# Side-chain replacements in a minibinder against a DUF192 protein

The target is a DUF192 domain-containing protein from Phaeodactylibacter.

Target sequence: MAILALPVVGGLIYMSMPKSTPKASGPQFTKQGTLTFYAEQGDQAISTIDIEIKADDMGRAEGMMWRKSMEDNQGMLFIMERAEPQSFWMRNTYIPLDIIFISEEQRILNIRKNAQPQTLSPQTSQGDAKYVLEVIGGLSDKLGVKPGDRVEFERQ

Starting binder sequence: MRQLYEARRKAVQNYGVIADVMFQNVPVRLDIELKDRGRGAYRLRIRMENLNTGKVQSFAIPAYLSDDEEENIDILFEVLRSALEEFLAQ

Co-folded model of the target and the binder:
């Protein structure tokens, strides 16, 4: 028996709802700031990208859902309520992403590379993340960004 | 969920289940909580305890859950299965 799921699922409370799923045409990227990657040591910028920022409960829950594309000079920065272990998923996300977990001191903790579209496996930080940055899958390798590197961002 | 608590002032609303299940022949205690953050946003918290070893893992996801009950059930079931597979593979 792989799982005894019925009583667990049935214990969650659900409302009776219309069957339609949201089939959005895909929200558009909105530049709300910039983020610059720096090597762990030294002052040299590696790259600067435009960011959209999600700092409230709805924005963080929605995230990159239903987006059909993201350019390799764009990212979505999540600002979490507090620095703590964070988990993200790829629900309703159509493009592969690198999920970059960032400490309150603005250092990269770990990168979940090439998270696959529509997978529900939790993608988890290694340590207390205050920020999470999502970029197109493969970008962290292309830029050579790795754990220990620093970020700085500026809200517009 | 909306009709349960119209917004009197916005108390944070929790829905939770604690259940023991057998997964891959391992007894696991699940503690699942949905904390309502408003407008379809939730904090989905899952705690898993391997009852043979006492090992514990927990996590929380900022989650959007629509009004589609069937979709929500499928999503939560898939999240649970994925999390249990990873937990017991450690």
């Amino acid at each position: 028996m792989a799982i005894l799921a019925l009583p667990v699922v049935g214990g969650l409370i659900y409302m009776s709802m219309p069957k339609s799923t949201p089939k959005a045409s895909g929200p558009q990227f909105t530049k709300q700031g910039t983020l610059t990657f720096y090597a762990e040591q030294g002052d040299q910028a590696i790259s600067t990208i435009d960011i959209e920022i999600k700092a409230d409960d709805m924005g963080r829950a929605e995230g990159m859902m239903w987006r059909k594309s993201m350019e390799d000079n764009q990212g979505m920065l999540f600002i979490m309520e507090r620095a703590e272990p964070q988990s993200f998923w790829m629900r309703n996300t159509y493009i592969p992403l690198d999920i970059i977990f960032i400490s309150e001191e603005q250092r990269i903790l770990n990168i979940r590379k090439n998270a696959q579209p529509q997978t529900l496996s939790p993608q988890t930080s290694q340590g207390d993340a205050k920020y999470v940055l999502e970029v197109i899958g493969g970008l962290s390798d292309k830029l050579g960004v790795k754990p220990g590197d620093r970020v700085e961002f500026e809200r517009q | 969920m909306r009709q349960l608590y119209e917004a009197r002032r916005k108390a944070v609303q929790n829905y939770g289940v604690i259940a023991d299940v057998m997964f891959q022949n391992v007894p696991v205690r699940l503690d699942i909580e949905l904390k309502d953050r408003g407008r379809g946003a939730y904090r989905l918290r899952i705690r898993m305890e391997n009852l043979n070893t006492g090992k514990v893992q927990s996590f929380a996801i900022p989650a959007y859950l629509s009004d589609d009950e069937e979709e929500n059930i499928d999503i939560l079931f898939e999240v649970l299965r994925s999390a249990l597979e990873e937990f017991l593979a450690q």

Every structure and binding outcome here comes from computation rather than experiment.

## Mutant 1: I61->K

Introduced into the starting sequence, I61->K produces a large predicted loss in binding. I61, on the binder's fourth strand, rests against target S87, W89 and P122. The lysine mutant cannot be placed reliably, probably because burying a charge on this largely nonpolar patch is costly.

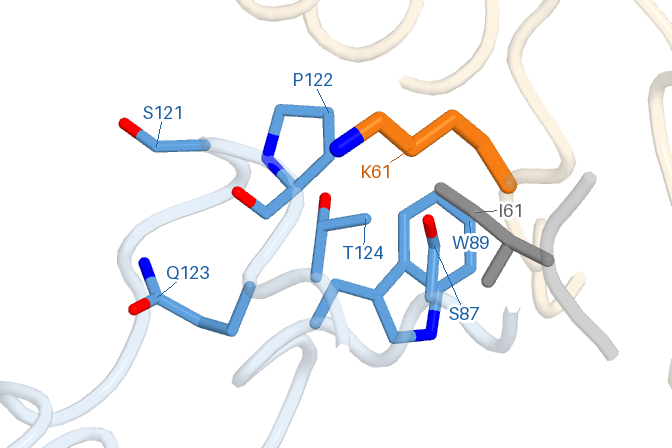
I61->K overlaid on the parent pose near target S87, W89 and P122, with the old side chain gray, the new one orange and target residues blue. In every panel, a dashed line is a polar contact in that particular model; the text counts only contacts that most of the models share.

## Mutant 2: L76->R

By the model's reckoning, the L76->R mutant is a weaker binder than the parent sequence. L76, in the binder's second helix, only grazes target Y14, and the mutant's position is uncertain. So little contact explains little; arginine may instead disturb the binder's own packing.

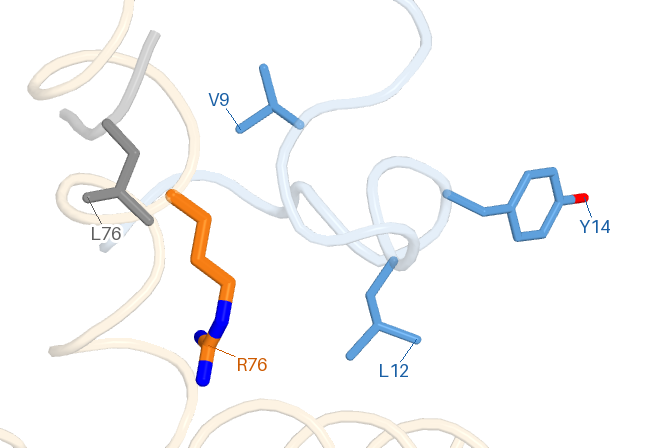
L76->R with target V9, L12 and Y14.

## Mutant 3: M1->F

The M1->F replacement is thought to leave the binder less able to bind the target. Its terminal methionine has no lasting target contact, and phenylalanine yields no dependable arrangement of the complex. The contacts do not explain this loss.

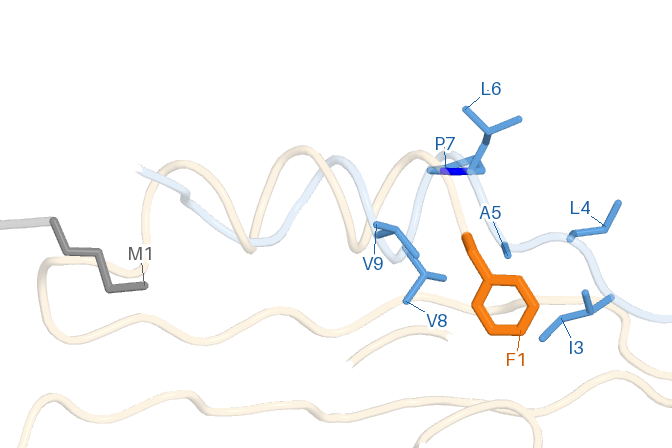
M1->F overlaid on the parent pose, beside target residues I3 through V9.

## Mutant 4: Y15->G

Introduced into the parent sequence, Y15->G produces a predicted gain in binding. Neither residue at this loop position holds a target contact, but the binder shifts. Its S82 now packs against target S121, while its V21 and A41 leave target L4 and M58, respectively. Binder R37 also moves away from the like charge of target R60.

Glycine's flexibility may allow a better seating with less repulsion. G15 is carried forward.

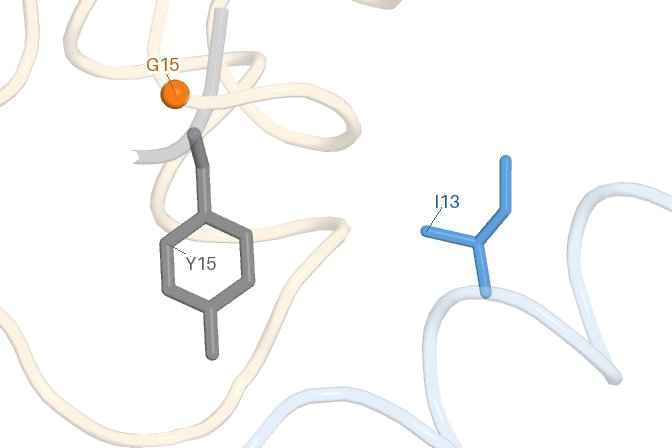
Y15->G with target I13.

## Mutant 5: R39->L

By the model's reckoning, the R39->L mutant is about as good a binder as the parent sequence. Both loop side chains lean on target M58, suggesting that leucine can stand in for arginine's hydrocarbon stem and that the charge matters little. The parent keeps R39.

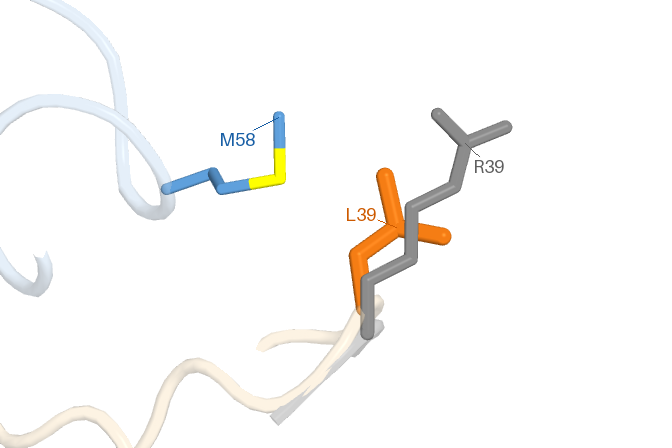
R39->L with target M58.

## Mutant 6: A41->N

The A41->N replacement is expected to leave the binder far less able to bind. A41, on its third strand, sits against target D57, whereas the mutant has no reliable placement. The larger, polar asparagine may crowd a spot suited to a methyl group.

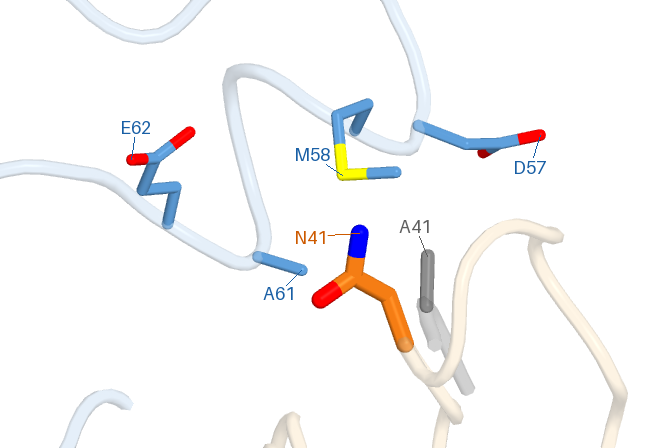
A41->N overlaid on the parent pose, near target D57, M58, A61 and E62.

## Mutant 7: R43->H

In the parent sequence, R43->H produces a large computed loss in binding. R43, on the binder's third strand, forms a salt bridge with target E84 despite lying near the positive target R82. With histidine, the docking is uncertain. Being shorter and mostly neutral, it probably forfeits an attraction worth more than any repulsion it relieves.

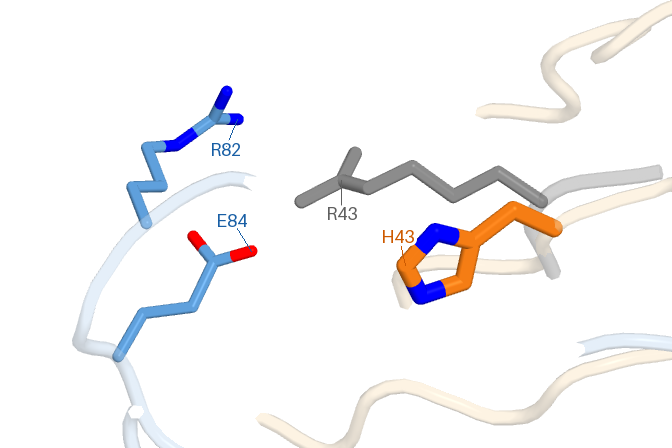
R43->H overlaid on the parent pose, near target R82 and E84.

## Mutant 8: Y64->L

By the model's reckoning, the Y64->L mutant is a much stronger binder than the parent sequence. Y64, on the binder's fourth strand, touches target M58, A61, M65 and W66 and makes a backbone hydrogen bond to target R91. Leucine keeps all of these and adds target E62. Along the same strand, binder F59 gains target P85 and T124, and binder A60 forms a main-chain hydrogen bond with target P85.

A likely reading is that the smaller nonpolar side chain fits this methionine-rich patch better and lets the whole strand settle. L64 joins the parent sequence.

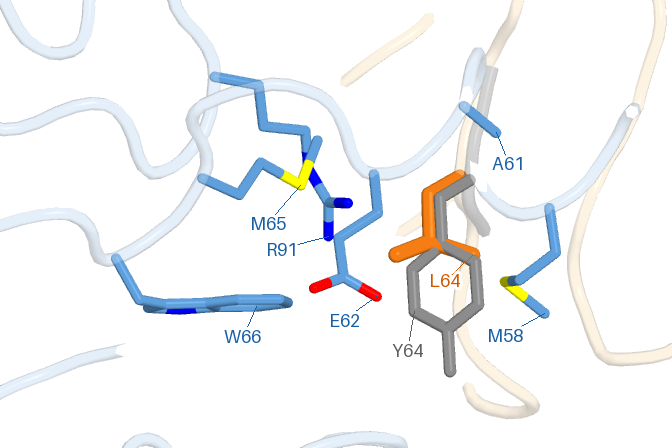
Y64->L among target M58, A61, E62, M65, W66 and R91.

## Mutant 9: L64->E

The L64->E replacement is thought to leave the binder much less able to bind. Leucine's contacts around target M58, M65 and W66 give way to an uncertain complex. A carboxylate presumably pays heavily to shed water among these nonpolar groups, so L64 stays.

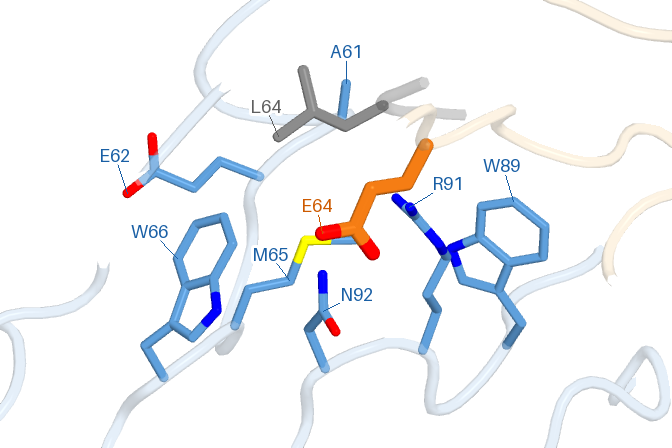
L64->E overlaid on the parent pose, near target E62, M65, W66 and R91.

## Mutant 10: I61->V

Introduced into the parent sequence, I61->V produces a large predicted loss in binding. Isoleucine meets target S87, W89 and P122, but no trustworthy pose emerges with valine. Since valine is also nonpolar and just one carbon smaller, filling the space appears to matter here.

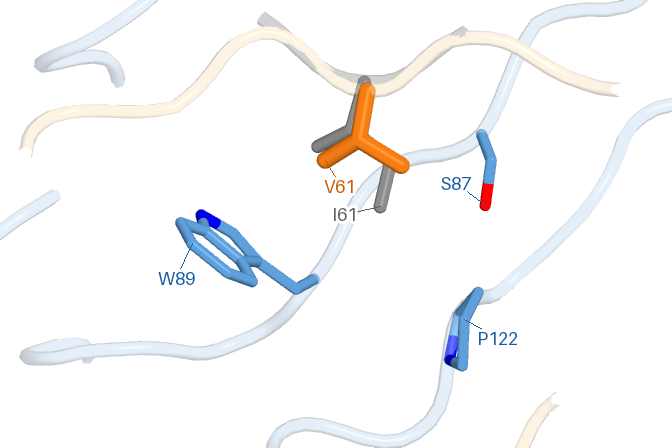
I61->V overlaid on the parent pose, near target S87, W89 and P122.

## Mutant 11: P62->M

As modelled, the P62->M mutant is a far weaker binder than the parent sequence. Binder P62, on the fourth strand, lies against target R60 and F88. Methionine keeps the first but trades the second for target D57 and A61. The binder shifts, losing its F59 contacts with target P85 and T124 and its A60 hydrogen bond to target P85. Proline's compact, rigid ring probably helps align the strand.

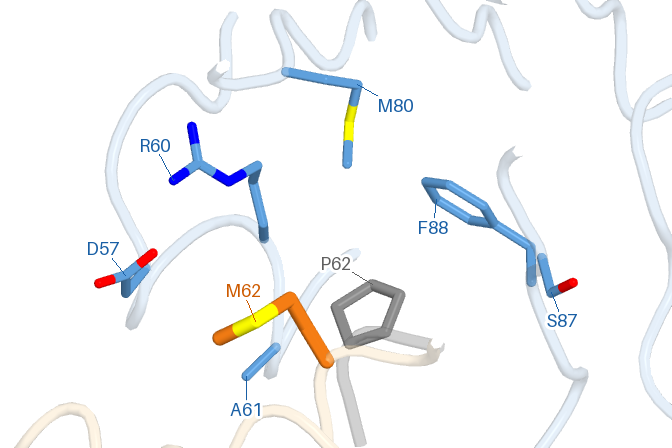
P62->M with target D57, R60, A61 and F88.

## Mutant 12: R8->A

The R8->A replacement is predicted to leave the binder better able to bind. Neither residue at this first-helix position steadily touches the target, so contacts offer no explanation. Alanine favors helices and might stabilize the fold. A8 is carried forward.

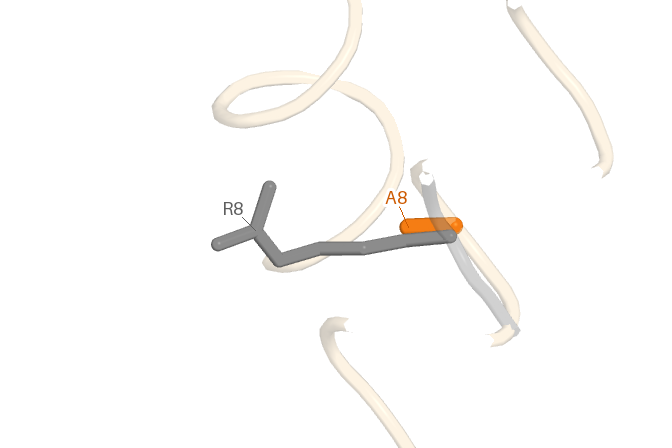
R8->A, with no target residue close enough to draw.

## Mutant 13: R37->K

Introduced into the parent sequence, R37->K produces essentially no net change in predicted binding. R37, on the binder's second strand, forms salt bridges with target D57 and E81. Lysine still touches target D57 but bridges only to E81, suggesting that either positive side chain suffices. R37 is retained.

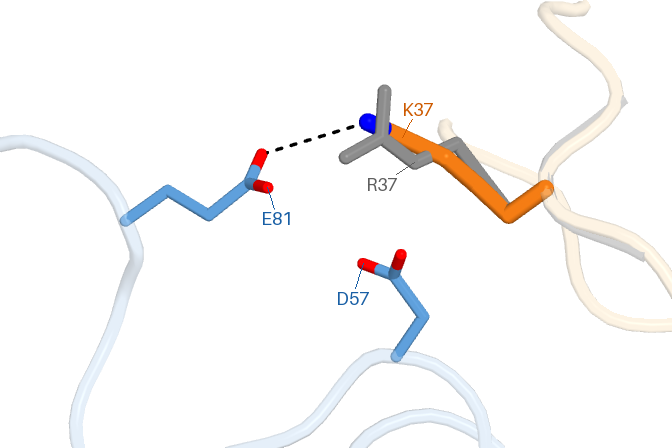
R37->K with target D57 and E81.

## Mutant 14: I61->V with A8 present

By the model's reckoning, the I61->V mutant binds far more weakly than the parent sequence, which now carries A8. This time its contacts can be read: valine keeps target S87 and W89 but misses P122. Binder F59 also loses target T124, and binder V79 loses target P122. An underfilled site seems to loosen the neighboring packing.

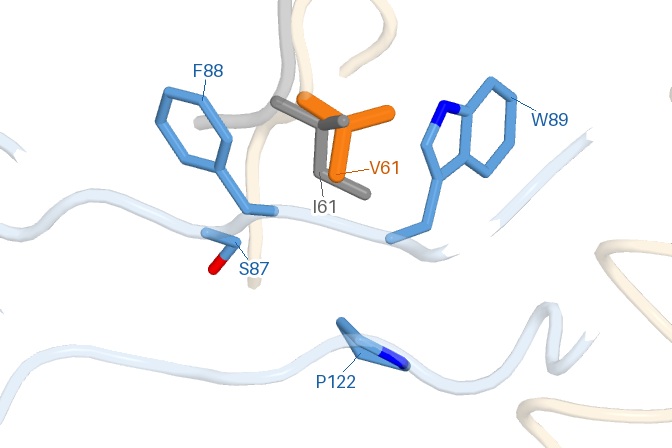
I61->V with target S87, F88, W89 and P122.

## Mutant 15: T53->S

The T53->S replacement is thought to leave the binder about as able to bind as before. Both small hydroxyl side chains occupy a loop position without persistent target contact. Binder P62 picks up target M80 to no evident benefit, and the parent keeps T53.

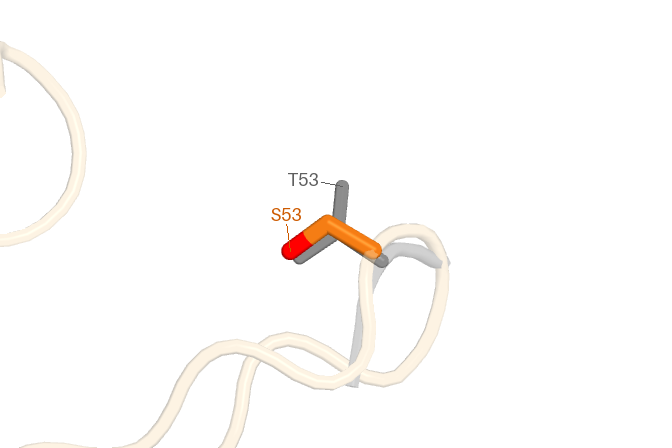
T53->S, with no target residue near enough to show.

## Mutant 16: A60->E

Placed in the parent sequence, A60->E produces a large computed loss in binding. Binder A60 pairs the fourth strand's backbone with that of target P85 and S87. Glutamate loses both hydrogen bonds and sits near the negative target E84. Binder F59, I61 and I75 lose target T124, P122 and L120, respectively, while binder A41 and V79 gain target D57 and L120.

Repulsion probably pushes the strand away. A side chain can thus matter even where the contacts run through the backbone.

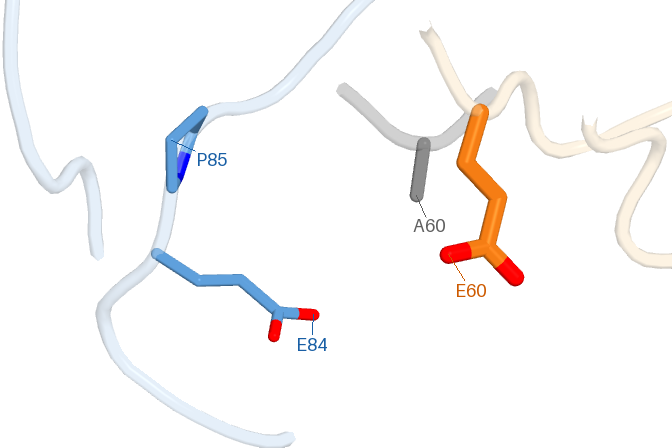
A60->E with target E84 and P85.

## Mutant 17: I61->M

By the model's reckoning, the I61->M mutant is a stronger binder than the parent sequence. Methionine keeps target S87 and W89 and exchanges P122 for F88, while binder P62 gains target M80. Valine also lacks the target P122 contact, so that loss alone is unlikely to be decisive. Methionine seems to supply the reach valine lacks without lysine's charge. M61 is kept.

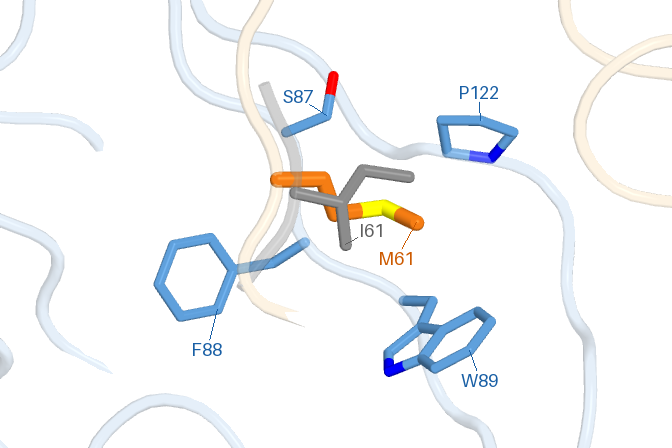
I61->M with target S87, F88, W89 and P122.

## What the target wants from a binder

The best design combines R8->A, Y15->G, I61->M and Y64->L. It is predicted to bind far better than the start, with a confidently modelled interface.

Final binder sequence: MRQLYEAARKAVQNGGVIADVMFQNVPVRLDIELKDRGRGAYRLRIRMENLNTGKVQSFAMPALLSDDEEENIDILFEVLRSALEEFLAQ

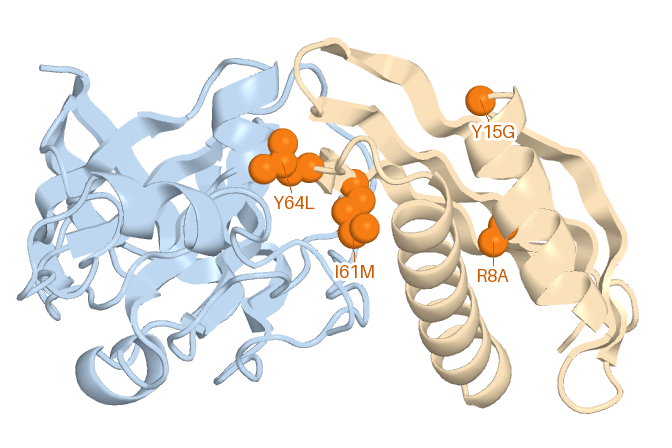
The final complex, with the target pale blue, the binder pale orange and side chains that differ from the start as orange spheres.

The predictions favor an interface built on the binder's fourth strand. Alanine at 60 allows backbone pairing with target P85 and S87, flanked by binder F59. Position 61 prefers long, uncharged methionine against target F88 and W89, position 62 compact proline, and position 64 nonpolar leucine among target M58, M65 and W66. From the second helix, binder I75 and V79 also cover target W89, though neither is varied here.

Around this core, the predictions favor small alanine at binder position 41, arginine at 43 for target E84, and arginine or lysine at 37 for target D57 and E81. Alanine at 8 and glycine at 15 appear to help indirectly. The predictions disfavor lysine or valine at 61, glutamate at 60 or 64, arginine at 76, histidine at 43, phenylalanine at 1, and the larger side chains tried at 41 and 62.